Designing a minibinder for a STAS/SEC14 domain-containing protein

The binder covers a mixed surface on a STAS/SEC14 domain-containing protein from Rufibacter. A helix, the loops beyond it and a neighboring strand present tyrosines and aliphatic side chains, with glutamates nearby.

Target sequence: MDPVETESFKVLLNESHQIGILIWKREISLEECQQGLRELFYLLDEHELGKCLIDTNHRGELSSEAEEWEISLLQNDKLTFKAKELHIALLMSEEKYQKMIHDYSLDRVCKYNLPIKINYFTHNEEAMDWLIHEPPVNSK

Starting binder sequence: SSEEIIELVKKLQRKGYYYEQIYDLLPKKYQKLFEKAREEAKKHGGNMLYIVAAFVKLVKKSE

Predicted starting complex, target first:
């Protein structure tokens, strides 16, 4: 399985564990954000995956427009994936993790319409461990 | 100290621990605050990160 790679992102399949992987290579525009995420979800659908990792270490801060687009994507049921539950490991820098903890607001909590579990990590090994050992609900 | 407890909870969350596992490792004083954080997160459909964030706010408020 050959990766899909641009200057802004890389999408690949970990075949051993059936995990879709998106790596953000640098700061991204709204259009690049859309392209990378669409490629990831296309991969998840094509291979019937219920597990993915998104590495945001090099992405920097998203614009308000990109952030709102990401939320709307999950809320509007426009995503197609065949697993009954999707596990997403978000890998980020320690600095970003601390900012999310300390700046987190009740007003920005959004319920997702999709069966998605998201967890947050600062080390790749811990993110992969969680994905590998979490029982897949419908993944085959 | 409260700072040490906060850092412990953050570390456990990043290792993939769920609510009950973290709760059982906390001293009784902090178990009450962690339970309150979970109840606040449940009202809004929050995940483990949200529980941890609410807990940090409650611990700092109690200082």
């Amino acid at each position: 399985m050959d990766p899909v790679e641009t200057e802004s992102f890389k999408v690949l399949l970990n075949e051993s564990h059936q995990i879709g992987i998106l790596i953000w290579k640098r700061e991204i525009s709204l259009e690049e954000c859309q392209q990378g995420l669409r490629e990831l979800f296309y991969l998840l659908d094509e291979h019937e995956l219920g597990k993915c990792l998104i590495d945001t270490n090099h992405r920097g801060e998203l614009s308000s427009e990109a952030e709102e687009w990401e939320i709307s994507l999950l809320q509007n049921d426009k995503l197609t994936f065949k697993a009954k539950e999707l596990h997403i490991a978000l890998l980020m820098s320690e600095e970003k993790y601390q900012k999310m903890i300390h700046d987190y607001s009740l007003d920005r909590v959004c319920k997702y319409n999709l069966p998605i579990k998201i967890n947050y990590f600062t080390h790749n090994e811990e993110a992969m461990d969680w994905l590998i050992h979490e029982p897949p609900v419908n993944s085959k | 100290s409260s700072e040490e407890i906060i850092e412990l909870v953050k570390k456990l969350q990043r290792k993939g621990y769920y609510y009950e596992q973290i709760y059982d490792l906390l001293p009784k004083k902090y178990q009450k605050l962690f339970e309150k954080a979970r109840e606040e997160a449940k009202k809004h459909g929050g995940n483990m990160l949200y529980i941890v964030a609410a807990f940090v706010k409650l611990v700092k408020k109690s200082e």

All structures and binding effects described here come from computation, and none from experiment. The binder has 63 residues, so every higher residue number belongs to the target, and every other numbered residue below is the binder's.

At the start, the binder's helix 1 supplies polar contacts through Lys10, Gln13, Arg14 and Lys15, while helix 4 lays Leu49, Tyr50, Val52, Ala53 and Val56 against the target's hydrophobic side chains. Each variant is made from, and compared with, the best design so far, called the parent.

1. With phenylalanine in place of Leu49, the binder is predicted to bind worse. This helix 4 position still meets the target's Tyr97, Met100, Ile101 and Tyr120, but Val52 loses Ile101 and His44 loses Leu106. The larger ring probably disturbs nearby packing, despite a new hydrogen bond from Lys57 to the His102 backbone. Leucine stays.

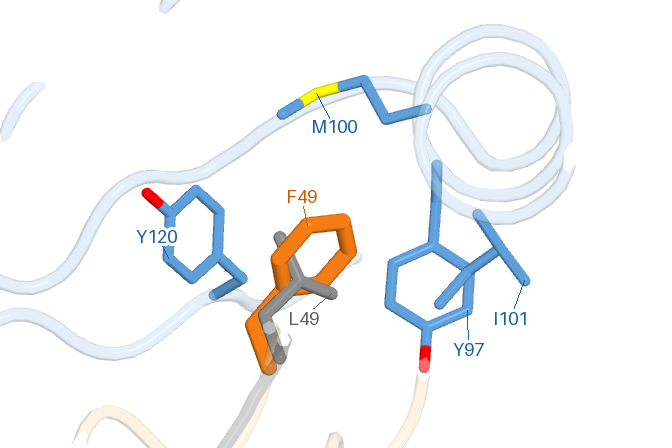
Phenylalanine (orange) in place of Leu49 (gray), with target Tyr97, Met100, Ile101 and Tyr120 in blue. Each close-up shows one of several predicted models, with close polar atoms joined by dashes; the description keeps to bonds found in a majority of the models.

2. Lysine in place of Arg14 improves predicted binding. From helix 1, either side chain forms a salt bridge with the target's Glu94 and rests against Tyr97 and Thr122. The slimmer lysine may fit more easily, but the contacts do not explain the gain. This variant becomes the parent.

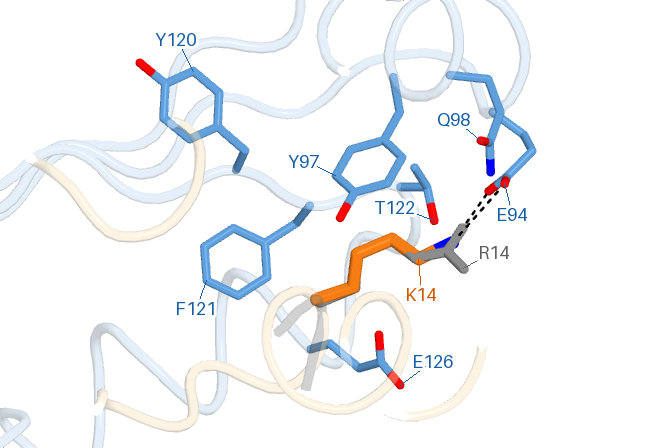
Lysine in place of Arg14, near target Glu94, Tyr97 and Thr122.

3. The variant with tryptophan in place of Leu49 is expected to be a much weaker binder. The indole reaches the target's Tyr104 but gives up Tyr97. Both Val52 and Ala53 lose Ile101, and Asn47 loses its hydrogen bond to Tyr120. Together with the phenylalanine result, this suggests a site with little room beyond leucine, which is retained.

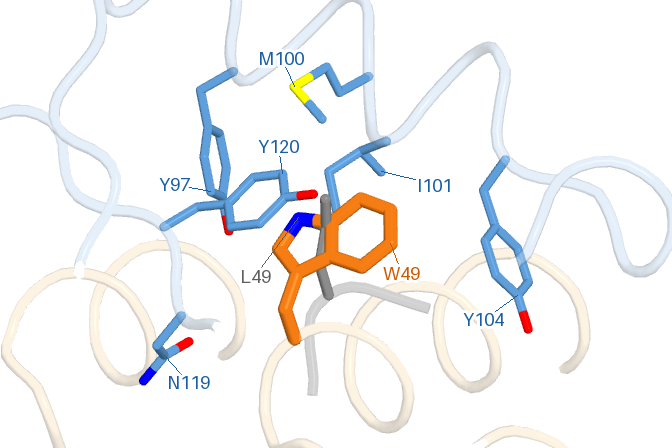
Tryptophan in place of Leu49, among target Tyr97, Met100, Ile101, Tyr104 and Tyr120.

4. Phenylalanine in place of Gln13 and serine in place of Tyr18 make the design far less likely to bind, by the model. In the parent, Gln13 hydrogen-bonds to the target's Tyr97, Asn119 and Tyr120 backbone, while the loop residue Tyr18 bonds to Trp130 and lies against Pro135 and Pro136. The variant cannot be placed reliably on the target, so its contacts are unknown. Neither mutation is kept.

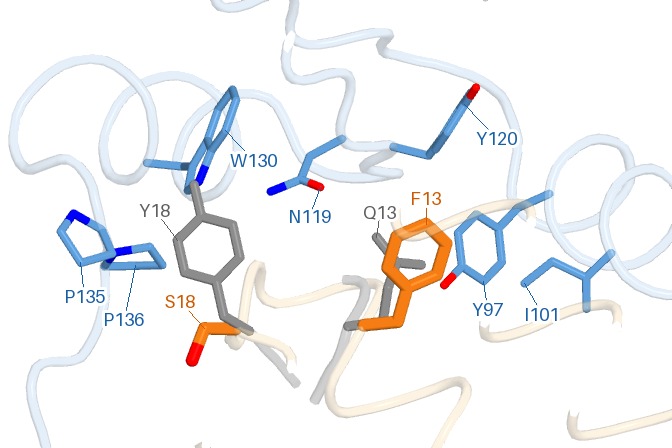
Phenylalanine in place of Gln13 and serine in place of Tyr18, with target Tyr97, Asn119, Tyr120 and Trp130.

5. Tyrosine in place of Gln13 sharply reduces predicted binding. Again no trustworthy bound arrangement emerges, and here a single mutation is responsible. Glutamine's amide can donate and accept hydrogen bonds, linking the target's helix and strand, and a bulky ring probably cannot reproduce that geometry. The parent stands.

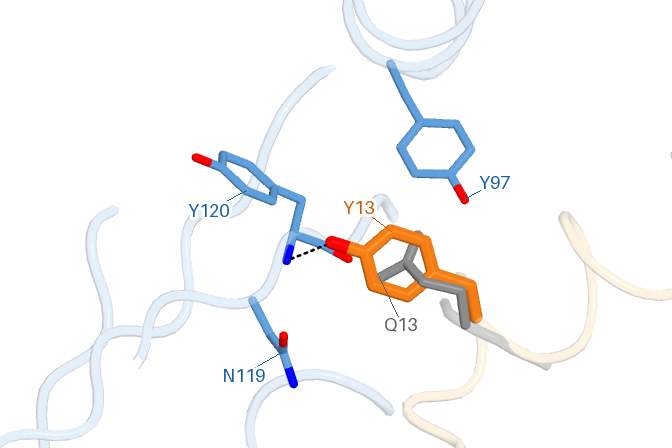
Tyrosine in place of Gln13, beside target Tyr97, Asn119 and Tyr120.

6. With lysine in place of Ala41 and phenylalanine in place of Asn47, the design is predicted to bind far worse. Lys41, in helix 3, packs against and hydrogen-bonds to the target's Tyr104, which alanine only grazes. In the following loop, Phe47 trades a hydrogen bond to Tyr120 for packing against Tyr112 and Ile118, and His44 loses Leu106. The lost polar contact may matter, but the two effects cannot be separated. Both mutations are dropped.

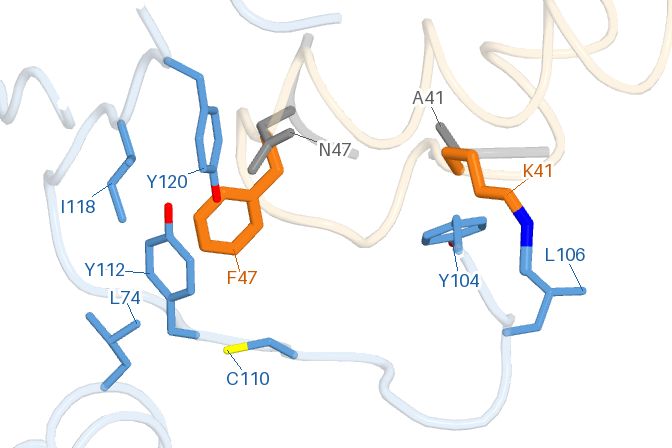
Lysine in place of Ala41 and phenylalanine in place of Asn47, with target Tyr104, Tyr112, Ile118 and Tyr120.

7. Serine in place of Gln13, with glutamine in place of Ala53, is expected to give a weaker binder. Serine appears too short to keep the hydrogen bonds to the target's Tyr97, Asn119 and Tyr120. On helix 4, Gln53 bonds to the backbone of Met100 and Tyr104, while Lys57 loses its own bond to Tyr104. The new bonds apparently do not make up for those lost, and the parent is retained.

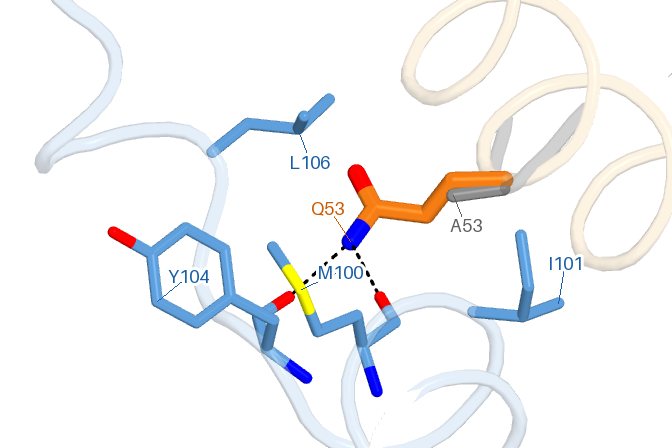
Glutamine in place of Ala53, with target Met100, Ile101, Tyr104 and Leu106.

8. Methionine in place of Gln13 and isoleucine in place of Lys14 leave the design much less likely to bind, by the model. Its position on the target is too uncertain to read contacts from. Chemically, these nonpolar side chains can replace neither glutamine's hydrogen bonds nor the salt bridge to the target's Glu94, a plausible cause. The pair is discarded.

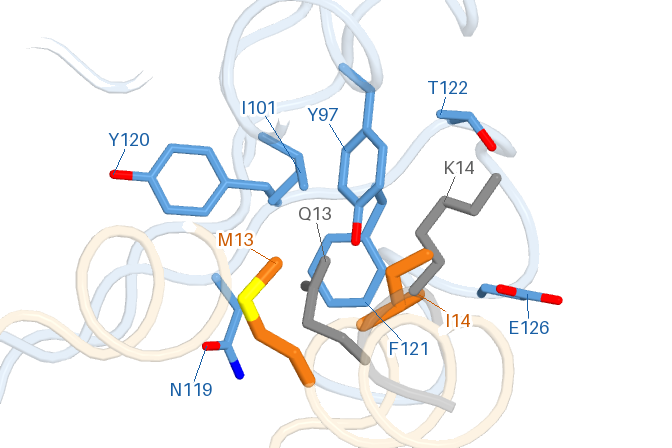
Methionine in place of Gln13 and isoleucine in place of Lys14, with target Tyr97, Asn119, Tyr120 and Thr122.

9. With leucine in place of Glu20 and valine in place of Ala54, predicted binding is greatly reduced. Glu20, in helix 2, has no lasting target contact, and leucine merely brushes Lys140. Val54, in helix 4, packs against Tyr104, which alanine hardly reaches. These contacts do not account for the loss, and neither mutation goes forward.

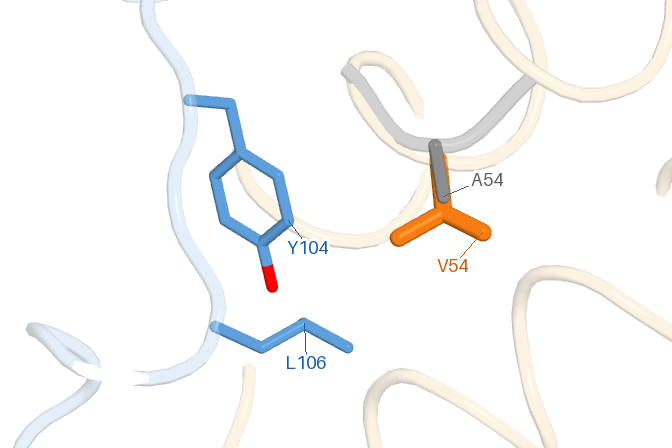
Valine in place of Ala54, near target Tyr104 and Leu106.

10. Tyrosine in place of Ala53 yields a design predicted to bind worse. The ring meets the same target residues as alanine, Ile101 and Tyr104, but Lys57 loses its hydrogen bond to the Tyr104 backbone, as it does in the variant carrying Gln53. Extra bulk here seems to crowd that part of the interface, and alanine stays.

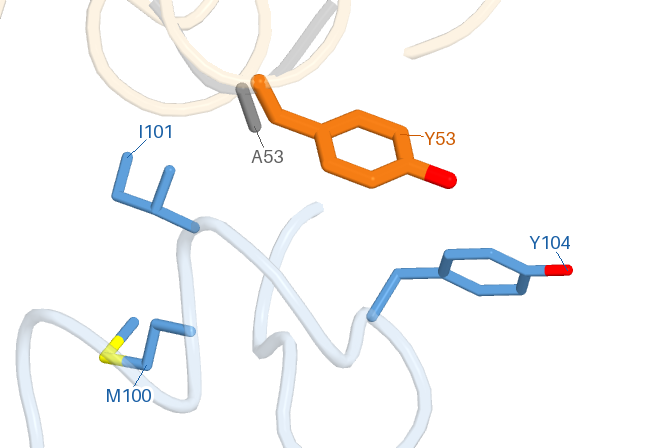
Tyrosine in place of Ala53, with target Met100, Ile101 and Tyr104.

11. With glutamate in place of Asn47 and tryptophan in place of Tyr50, the variant is expected to be a stronger binder. Glu47 keeps the hydrogen bond to the target's Tyr120, adds one to Tyr112 and packs against Ile118 and Tyr120. A carboxylate on a longer arm is well suited to accepting bonds from tyrosines. On helix 4, Trp50 keeps Tyr104 and exchanges Val109 for Met100. This comparison cannot divide the credit, and both mutations enter the parent.

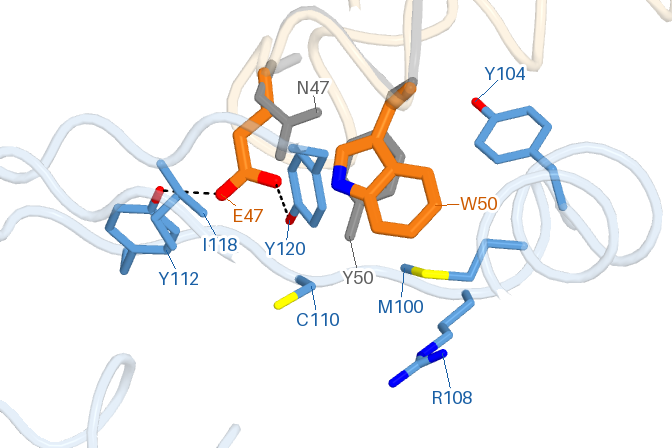
Glutamate in place of Asn47 and tryptophan in place of Tyr50, with target Met100, Tyr104, Tyr112 and Tyr120.

12. Alanine in place of Tyr18 leaves predicted binding essentially unchanged. The tyrosine's hydrogen bonds to the target's Trp130 and Glu134 disappear, and alanine makes no persistent contact. Those bonds seem to add little, perhaps because water satisfies the same groups about as well. The parent keeps Tyr18.

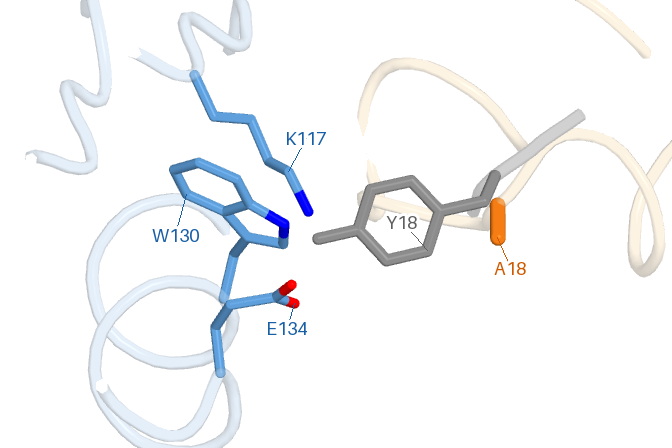
Alanine in place of Tyr18, near target Trp130 and Glu134.

13. Given glutamine in place of Ala41 and asparagine in place of Gly45, the design is predicted to bind better. Gln41 hydrogen-bonds to the target's Tyr104, where alanine has no stable contact. Gly45 only skims Cys110 and Lys111, whereas Asn45 lies against Tyr112 and bonds to its backbone. The Lys43 backbone and His44 also engage Lys111, though Val52 loses Ile101. Together the amides appear to fasten helix 3 and its loop to the target's loops, and both are carried forward.

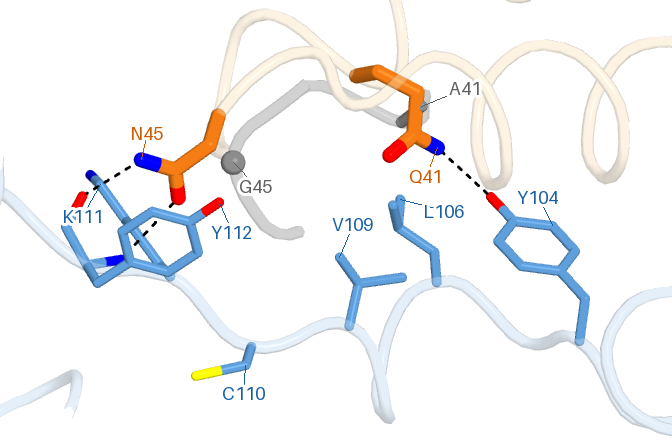
Glutamine in place of Ala41 and asparagine in place of Gly45, with target Tyr104, Lys111 and Tyr112.

14. A variant with glutamine in place of Tyr18 and serine in place of Glu40 is about as likely to bind as the parent, by the model. Position 18 gives up the target's Trp130 and Pro135 for a glancing contact with Glu134, and His44 loses a bond to the Val109 backbone. Position 40, in helix 3, scarcely reaches Tyr104 and Leu106 either way. Both positions look tolerant, and the parent remains as it is.

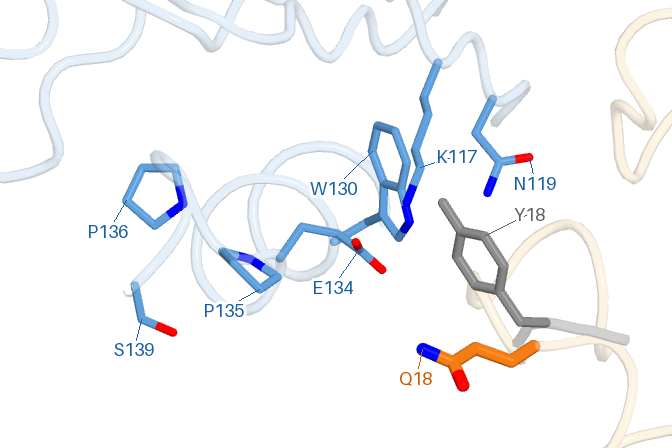
Glutamine in place of Tyr18, with target Trp130, Glu134 and Pro135.

15. Isoleucine in place of Lys14 and arginine in place of Glu47 reduce predicted binding steeply. Ile14 still touches the target's Tyr97 but loses Thr122 and the Glu94 salt bridge. Arg47 bonds to Tyr120 and the Cys110 backbone but lets go of Tyr112, while Lys43 and His44 lose their hydrogen bonds to Lys111 and Val109. Removing one charge or reversing the other could each contribute. Neither mutation is adopted.

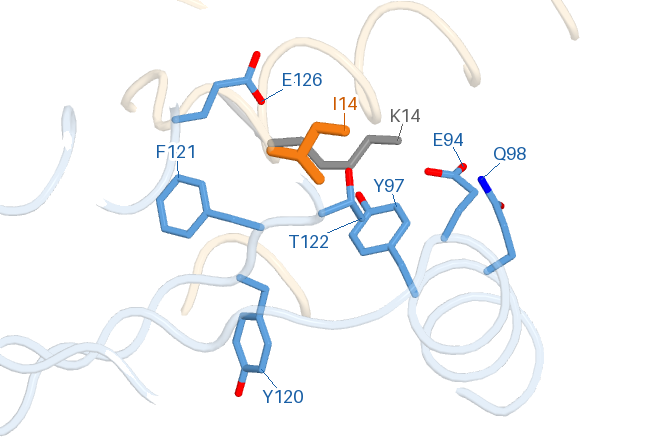
Isoleucine in place of Lys14, near target Glu94, Tyr97 and Thr122.

16. With arginine in place of Lys14 and alanine in place of Glu47, a weaker binder is expected. Arginine keeps lysine's contacts, although variant 2 favors lysine. Ala47 cannot hydrogen-bond to the target's Tyr112 or Tyr120, Asn45 shifts its bond from Tyr112 to Cys110, and Lys43 and His44 again lose theirs. Glu47 may therefore help hold its loop in position, though both mutations could share the cost. The parent is kept.

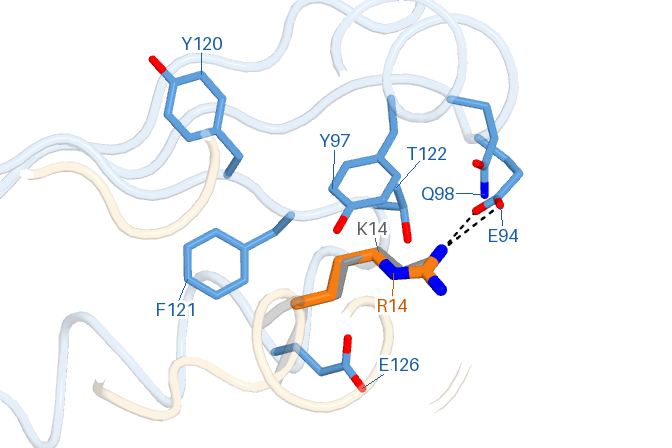
Arginine in place of Lys14, with target Glu94, Tyr97 and Thr122.

17. Arginine in place of Glu20, together with proline in place of Arg38, gives a design predicted to bind much worse. Both original residues only brush the target's Lys140, and neither replacement holds a contact. Lys43 loses its bond to Lys111, while Val52 regains Ile101. These small shifts explain little. Proline, which lacks a backbone amide hydrogen, may distort helix 3, but losing Glu20 could also matter, as in variant 9. Both mutations are set aside.

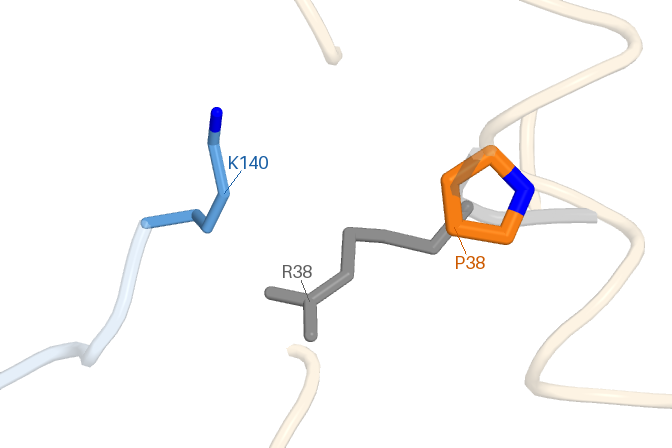
Proline in place of Arg38, with target Lys140.

18. With tyrosine in place of Trp50, predicted binding is about the same. Tyrosine covers the target's Tyr104 and Val109, as tryptophan does in this parent, and gives up only Met100. Since this reversal matters so little, Glu47 probably supplies most of the gain in variant 11. Trp50 stays.

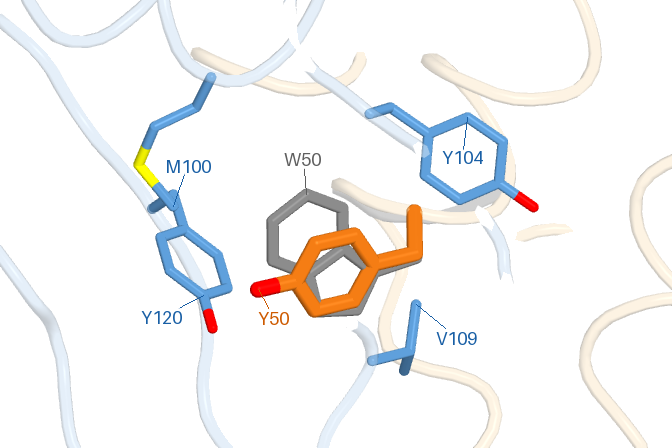
Tyrosine in place of Trp50, with target Met100, Tyr104 and Val109.

The best design overall is variant 13, which differs from the start by Lys14, Gln41, Asn45, Glu47 and Trp50. It is predicted to bind far better than the starting binder, and its interface is modelled with confidence.

Final binder sequence: SSEEIIELVKKLQKKGYYYEQIYDLLPKKYQKLFEKAREEQKKHNGEMLWIVAAFVKLVKKSE

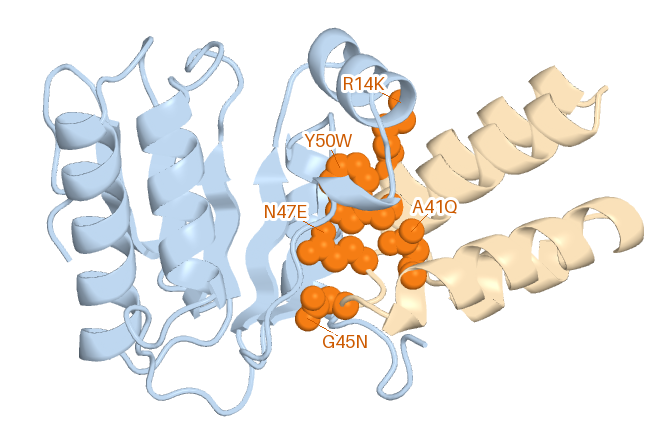
The final complex, with the target pale blue, the binder pale orange and side chains that differ from the start as orange spheres.

Against this target, the predictions favor a closely fitted hydrophobic center flanked by polar contacts. On the binder's helix 4, that means leucine at 49 against the target's Tyr97, Met100, Ile101 and Tyr120, alanine at 53, and either tyrosine or tryptophan at 50 over Tyr104. On helix 1, they favor glutamine at 13 for its bonds to Tyr97, Asn119 and Tyr120, and lysine at 14 opposite Glu94. Around the end of helix 3, they favor glutamate at 47 bonding to Tyr112 and Tyr120, plus the amides at 41 and 45, assessed only as a pair. Position 18 accepts alanine with little predicted effect.

The predictions argue against aromatic bulk at 13, 49 and 53. From paired mutations, and so less certainly, they also disfavor isoleucine at 14, nonpolar or positive residues at 47, proline within helix 3, valine at 54 and replacement of Glu20.